The binder covered a largely helical surface of a family 2 glycosyl transferase from Aurantimonadaceae. Leucine, valine and alanine side chains made much of this surface nonpolar, while histidines and charged residues lay among the helices and the adjoining loops and strands.

Target sequence: MVSVIIEAGEDPHALAASLSTLVSGAVEGMVREVVVIDRGLDAATRKVADHAGCRIAAGESLAAIIGLSRGNWLLLLEAGARLSIDWTEAVATHIGDVEGRALTPRAARFSRAKRDQPGFFARFTGRRTALVEGLLVPKPQAIGLAKGAGTLEEMAKGLATTRLAATVRPRLPASRG

Starting minibinder, 69 residues: RRELRERFERFLREAGRVDPAAAELFRRWRERFLRGLDDPEQSPQVELAFKMLAVAFEVAVEDRRRRRR

A model of the two together, with the target as the first chain:
Amino acid sequence: MVSVIIEAGEDPHALAASLSTLVSGAVEGMVREVVVIDRGLDAATRKVADHAGCRIAAGESLAAIIGLSRGNWLLLLEAGARLSIDWTEAVATHIGDVEGRALTPRAARFSRAKRDQPGFFARFTGRRTALVEGLLVPKPQAIGLAKGAGTLEEMAKGLATTRLAATVRPRLPASRG
Amino acid sequence: RRELRERFERFLREAGRVDPAAAELFRRWRERFLRGLDDPEQSPQVELAFKMLAVAFEVAVEDRRRRRR
Repeated sequence: MVSVIIEAGEDPHALAASLSTLVSGAVEGMVREVVVIDRGLDAATRKVADHAGCRIAAGESLAAIIGLSRGNWLLLLEAGARLSIDWTEAVATHIGDVEGRALTPRAARFSRAKRDQPGFFARFTGRRTALVEGLLVPKPQAIGLAKGAGTLEEMAKGLATTRLAATVRPRLPASRG
Repeated sequence: RRELRERFERFLREAGRVDPAAAELFRRWRERFLRGLDDPEQSPQVELAFKMLAVAFEVAVEDRRRRRR
């Protein structure tokens, strides 16, 4: 089953939005745990993680966090990422294809929703995050990736992946200025 | 188990009073929660699901209060 790992800081609504989309996975028994990596949690964001039953990891290396995870697969997300309602089916199908049909690449990412895909000019902005589409990865592979990484983004950078049919929406801008 | 079941039922009643539209979705998950609570292998995952749902609801309630301003 799956351990979800999220890096979070000072945006309680972003974390809660991600957790809200994960509820179906927890209800269906796919999500074994949610781990929140403390990247400067404020009190409100810490309360969200605590009340949702997340394990908060502070001062731990990625290798330690992954080694102690309960799932055979990891789902790495940015706080504020919101998964489409069909995400559990897409994840289950991919895991079955890897384990039953030796599908490669084993690691996978969600698709961006069409309305959230950058247009020609938006791609020019240079916005780069290897986790904007998430990363679903087998635990043994994640252990290897963690050896050279200090952040989840570094684990995901440059990795060849299969595309999941379900979509993810990126974190909404927090301010209007 | 009995305490967790009662906490869940209390939560559904409070959610239904605050956001009746969301209450229907929570009611559909009620049966899955109650069956899972009776299964010792599923009970820890059901507790996680309940805690996550409670947080999601608290966020939805706060968003409604902010939009009313």

All structures and binding outcomes were predictions, with no affinity measurements behind them. Each mutant of the binder was compared with its parent sequence, the best design up to that point, and only improvements were carried forward.

The first substitution, p.Phe33Leu, replaced a ring in the binder's second helix that rested on target Val27. The mutant was predicted to bind on par with the parent sequence. Leucine reached the same valine, suggesting that this contact did not require an aromatic ring.

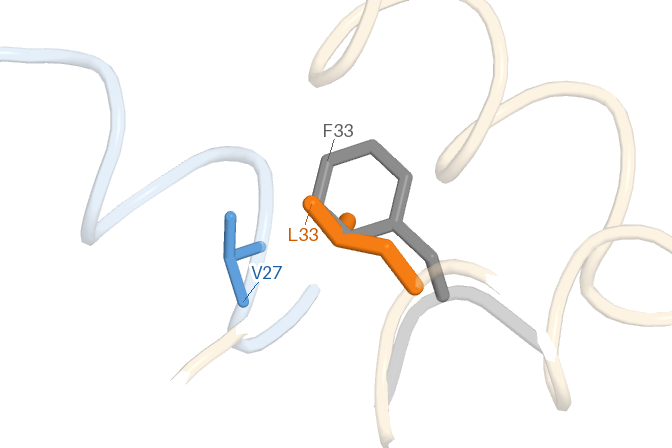
The p.Phe33Leu substitution, with the old side chain in gray, the new one in orange and target Val27 in blue. Dashes in these pictures mark polar contacts in a single prediction; the description keeps to bonds found in a majority of the models.

In the third helix, p.Ala56Thr/p.Val59Phe enlarged residues that touched target Ser20 and Ala16, respectively. This mutant was expected to bind much as the parent sequence did. Threonine added target Leu19, and phenylalanine added target Pro12, His13 and Val48, but the wider coverage brought no evident benefit.

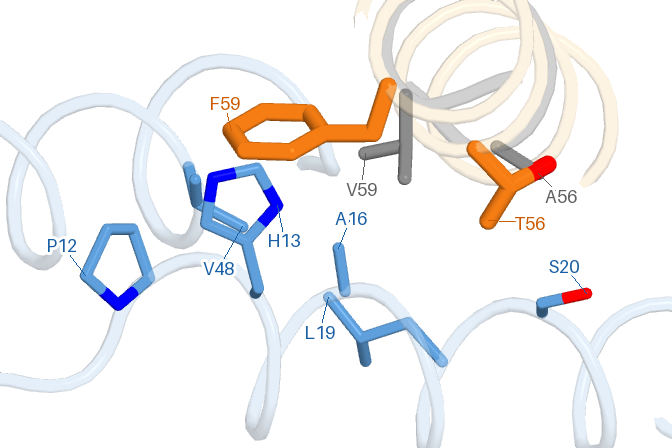
The p.Ala56Thr/p.Val59Phe substitutions with target Pro12, His13, Ala16, Leu19, Ser20 and Val48.

The p.Lys51Arg substitution exchanged a lysine lying against target Ala52 for another basic residue. Computed affinity was maintained. Arginine kept that contact and donated hydrogen bonds to the backbone of target Asp50 and His51. Such bonds replace bonds to water, so their net value may have been small.

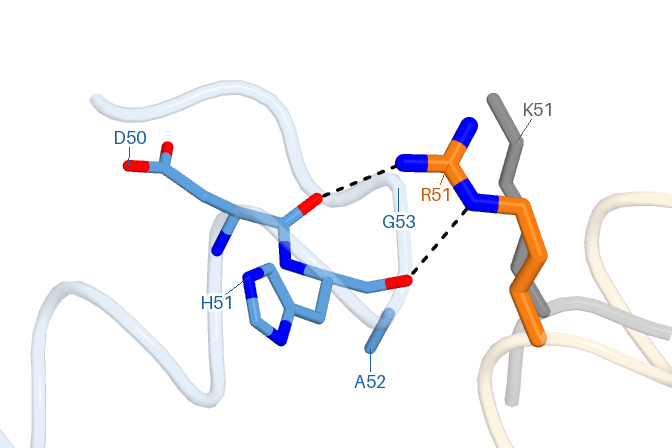
The p.Lys51Arg substitution with target Asp50, His51, Ala52 and Gly53.

With p.Asp63Ser, the binder gave up a carboxylate that grazed target His13. The change made essentially no difference to predicted binding. Serine formed no lasting contact, and the original one had probably contributed little.

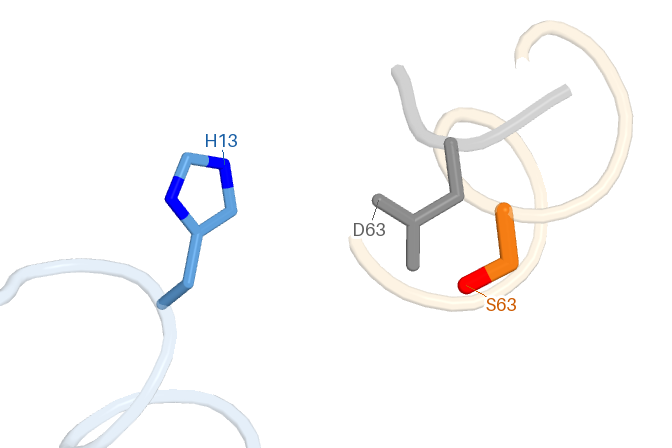
The p.Asp63Ser substitution beside target His13.

The pair p.Leu53Phe/p.Glu58Val altered a leucine resting on target Val23 and a glutamate just within reach of target His51. Modelled binding was level with that of the parent sequence. Phenylalanine still met only Val23, and the new valine had no steady partner, so the added hydrophobic surface apparently went unused.

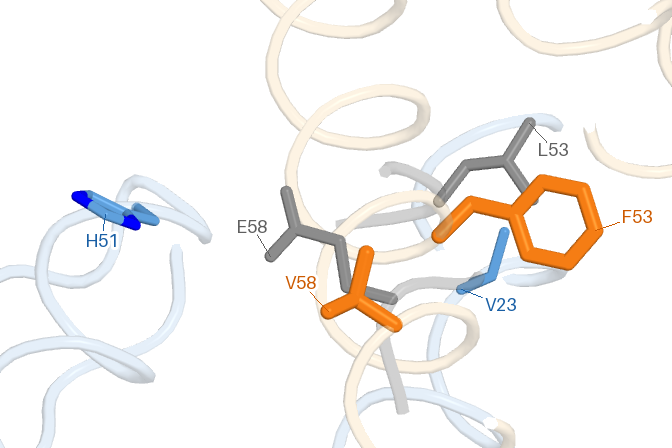
The p.Leu53Phe/p.Glu58Val substitutions with target Val23 and His51.

In p.Gln45Met/p.Lys51Arg, the outgoing glutamine had touched target Gly29 and Arg32, and the lysine target Ala52. The mutant was expected to bind more avidly, and it became the parent sequence. Methionine retained the glutamine's partners and added target Met1 and Val31, while arginine again bonded to the target backbone. Nearby contacts also shifted, with binder Val55 gaining target Val48 and binder Met52 losing target Val34 and Ala52. Because arginine alone had been neutral, the likely source of the gain was the flexible, nonpolar methionine settling against the target's loops, possibly in cooperation with the arginine.

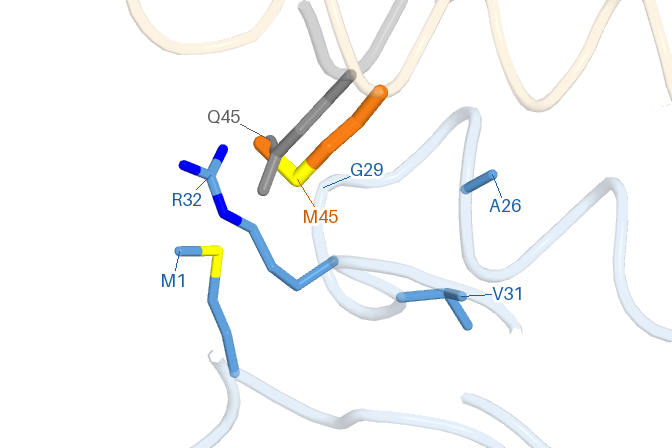
The p.Gln45Met substitution with target Met1, Ala26, Gly29, Val31 and Arg32.

Next, p.Leu25Gly removed a second-helix side chain that touched target Ile85. Predicted affinity increased, and the substitution was retained. Glycine had no steady contact with the target and usually destabilizes helices, so the contacts did not explain the gain.

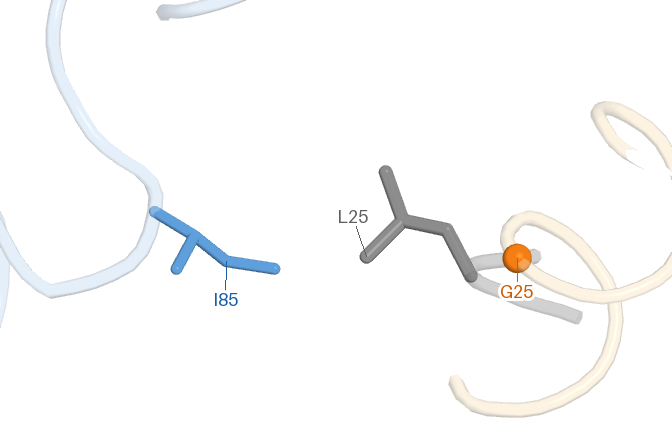
The p.Leu25Gly substitution beside target Ile85.

The p.Glu14Gly/p.Met52Leu mutant changed a first-helix glutamate outside the interface and a methionine spanning target Leu19, Leu22 and Val23. The pair greatly impaired modelled binding. Leucine reached only Leu19, and binder Met45 lost target Val31, although binder Arg66 gained a hydrogen bond to target His13. The shorter, branched leucine may have fitted poorly, but glycine could also have weakened its helix.

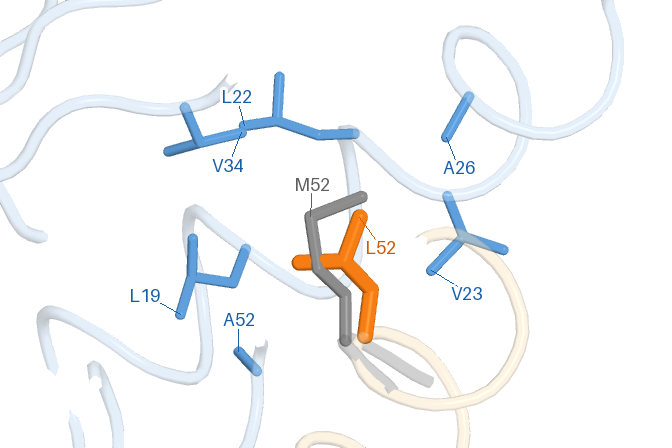
The p.Met52Leu substitution with target Leu19, Leu22, Val23 and their neighbors.

In p.Phe26Tyr/p.Met52Leu, the same methionine was replaced together with a phenylalanine that had no regular target partner. This mutant was predicted to bind far more weakly than the parent sequence. Tyrosine stayed off the target, leucine missed target Leu22, and binder Met45, Val55 and Val59 all lost contacts. The shared substitution at position 52 was the likelier cause, though it had not been tested alone.

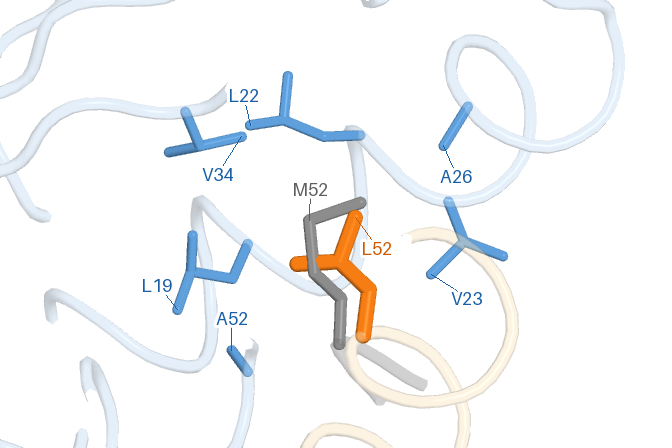
The p.Met52Leu substitution among target Leu19, Leu22, Val23, Ala26, Val34 and Ala52.

The single substitution p.Met45Arg put a charge where methionine lay against target Gly29, Val31 and Arg32. The mutant was expected to bind much less avidly. Of those partners, arginine kept only Gly29. Its guanidinium group was probably ill suited to both the nonpolar valine and the like charge of target Arg32.

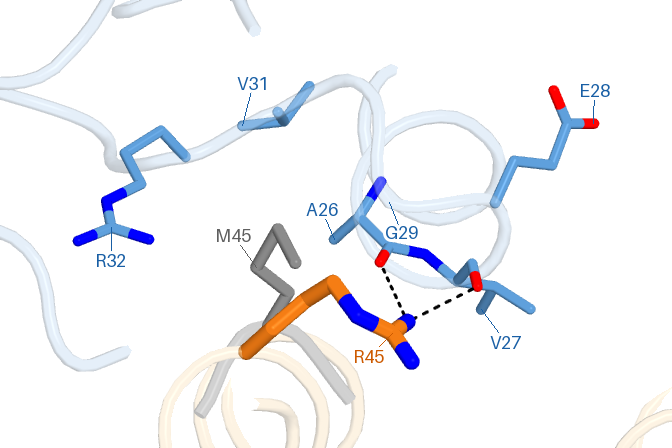
The p.Met45Arg substitution with target Ala26, Val27, Glu28, Gly29, Val31 and Arg32.

Two alanines changed in p.Ala54Ser/p.Ala56Val, the first without a target partner and the second touching target Ser20. Computed affinity decreased. Serine made no stable contact and valine added target Leu19, while binder Val59 lost target His13. Crowding at position 56 was an incomplete explanation, since the similarly sized threonine had been tolerated earlier. Losing two helix-favoring alanines together may have mattered.

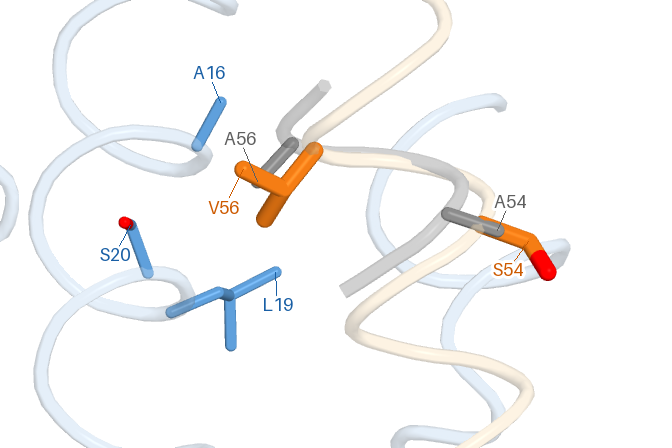
The p.Ala54Ser/p.Ala56Val substitutions with target Ala16, Leu19 and Ser20.

The p.Trp29Leu/p.Arg51Met mutant replaced a tryptophan covering target Val23, Ser24 and Val27, along with the arginine bonded to the backbone of target Asp50 and His51. These substitutions severely impaired predicted binding. The binder could not be placed reliably on the target, so its new contacts were unknown. Methionine could not have supplied arginine's hydrogen bonds, but this mutant did not separate that loss from removal of the ring.

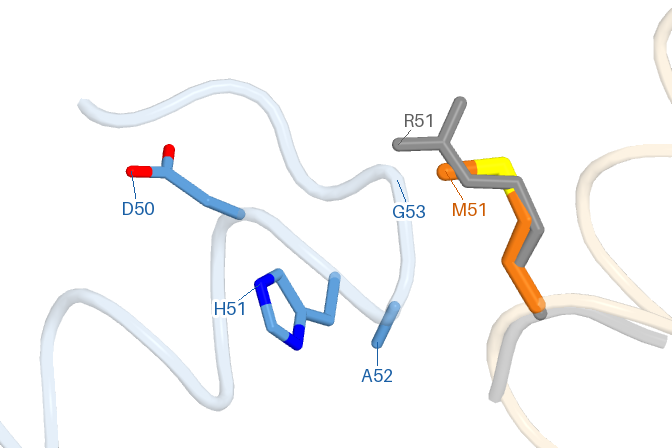
The p.Arg51Met substitution with target Asp50, His51, Ala52 and Gly53.

In the second helix, p.Glu24Arg/p.Arg32Lys changed a glutamate with no steady target contact and an arginine that touched target Val27 and formed a salt bridge with target Glu28. The mutant was predicted to bind more strongly, and both substitutions entered the parent sequence. Binder Arg24 found no partner, and Lys32 kept only the valine contact, leaving the improvement unexplained by the interface.

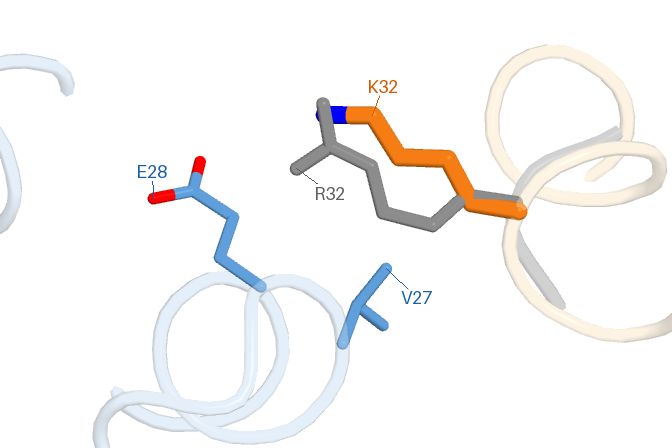
The p.Arg32Lys substitution with target Val27 and Glu28.

The pair p.Arg1Asn/p.Trp29Leu altered the binder's first residue, which was free of the target, and the tryptophan over target Val23, Ser24 and Val27. This mutant was expected to bind more avidly and was carried forward. Asparagine made no lasting contact and leucine merely brushed the two valines, but binder Lys32 now formed a salt bridge with target Glu28. Removing the bulky ring may have allowed that pairing, although neither substitution was isolated. The result also cast suspicion on p.Arg51Met in the earlier mutant lacking this tryptophan.

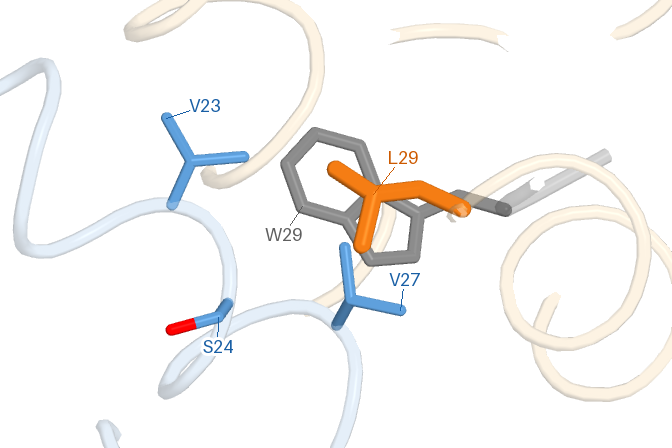
The p.Trp29Leu substitution with target Val23, Ser24 and Val27.

In p.Met52Leu/p.Ala54Ser, the methionine on target Leu19, Leu22 and Val23 was exchanged along with an alanine outside the interface. Modelled affinity fell sharply. Leucine kept all three partners this time, and serine grazed target His51, so lost reach alone could not account for the result. Binder Lys32 lost its salt bridge, and binder Met45 lost target Val31, as it had in every mutant with Leu52. Leucine's branched shape may therefore have disturbed the seating of the helix.

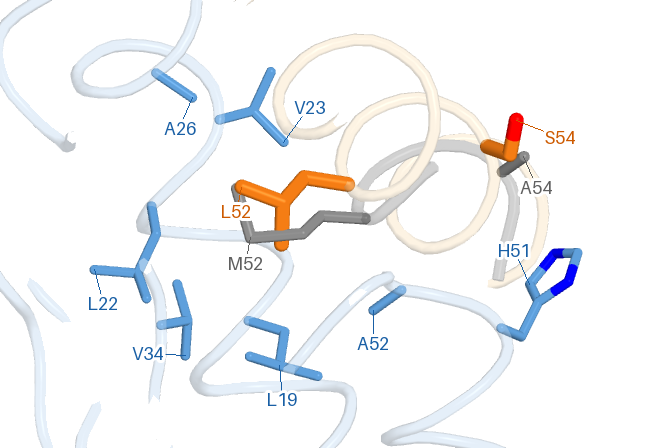
The p.Met52Leu/p.Ala54Ser substitutions with target residues including Leu19, Leu22, Val23 and His51.

On its own, p.Phe26Tyr added a hydroxyl to a ring that had no steady contact with the target. It left predicted binding about the same. Tyrosine likewise stayed out of the interface, supporting the inference that p.Met52Leu had caused the loss when the two were combined.

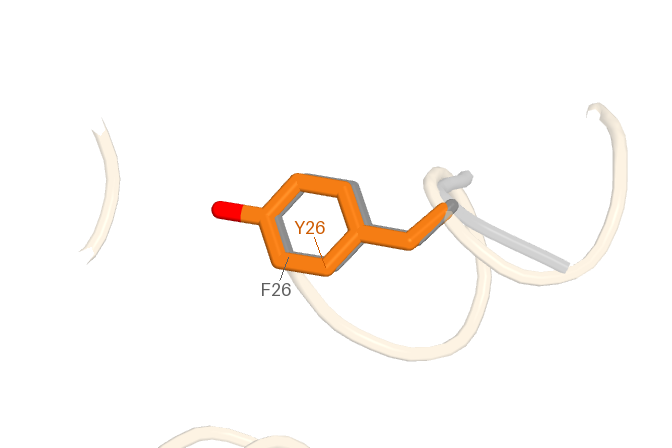
The p.Phe26Tyr substitution, with no target residue near enough to draw.

The p.Val55Ala substitution trimmed a side chain lying against target Val48, His51 and Ala52. The mutant was predicted to match the parent sequence in binding. Alanine lost Val48, but binder Glu58 gained a hydrogen bond to target His51 and binder Glu62 a salt bridge with target Lys47, which may have compensated.

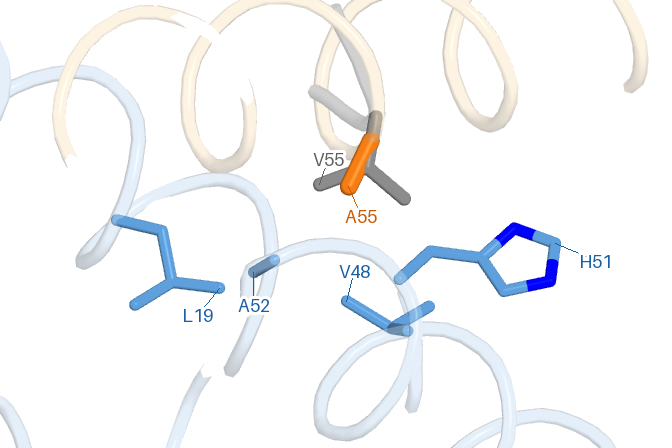
The p.Val55Ala substitution with target Leu19, Val48, His51 and Ala52.

In the first helix, p.Arg5Lys replaced an arginine that had no regular target partner. The mutant was expected to bind about as well as the parent sequence. Lysine preserved the charge and also stayed off the target. The salt bridge between binder Lys32 and target Glu28 disappeared, suggesting that it was dispensable.

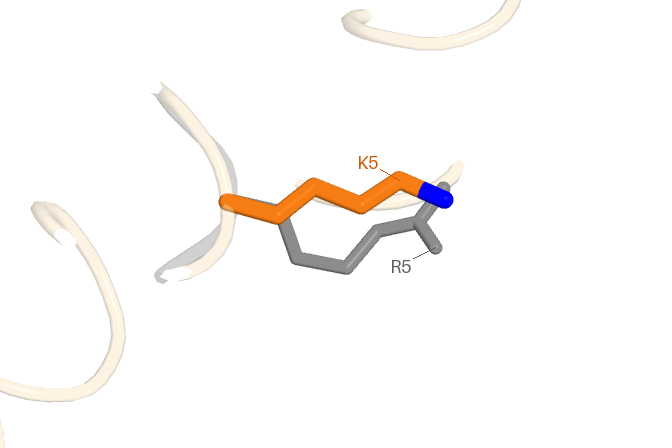
The p.Arg5Lys substitution, with no target residue close enough to show.

The best design overall thus carried p.Arg1Asn/p.Glu24Arg/p.Leu25Gly/p.Trp29Leu/p.Arg32Lys/p.Gln45Met/p.Lys51Arg. It was predicted to bind far better than the starting design, and its interface was modelled with confidence.

Final sequence: NRELRERFERFLREAGRVDPAAARGFRRLREKFLRGLDDPEQSPMVELAFRMLAVAFEVAVEDRRRRRR

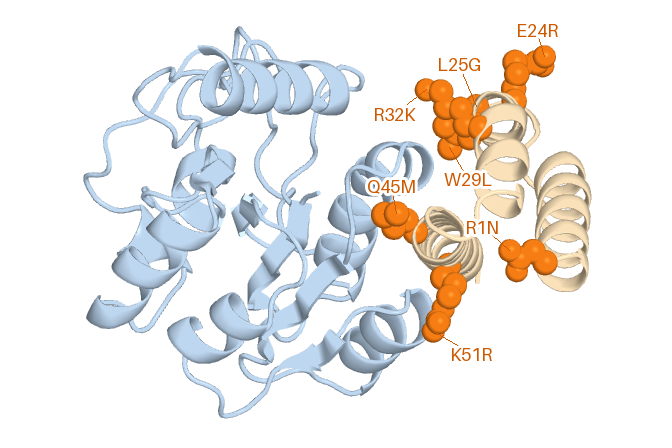
The final complex, with the target in pale blue, the binder in pale orange and side chains that differ from the start as orange spheres.

The predictions favored a binder that laid the mostly nonpolar face of its third helix across the target. They preferred flexible, unbranched methionine at two binder positions: 45, against target Met1, Gly29, Val31 and Arg32, and 52, against target Leu19, Leu22 and Val23. Binder Leu48, Ala49, Leu53, Val55, Ala56 and Val59 completed this face, with some freedom of size at positions 53, 55 and 59. A basic hydrogen-bond donor suited position 51, near the backbone of target Asp50 and His51. In the second helix, the favored design had smaller residues at positions 25 and 29, and lysine at 32 beside target Val27 and Glu28. The predictions argued against arginine at 45 and, on the evidence of paired substitutions only, against leucine at 52, methionine at 51, and serine at 54 combined with valine at 56.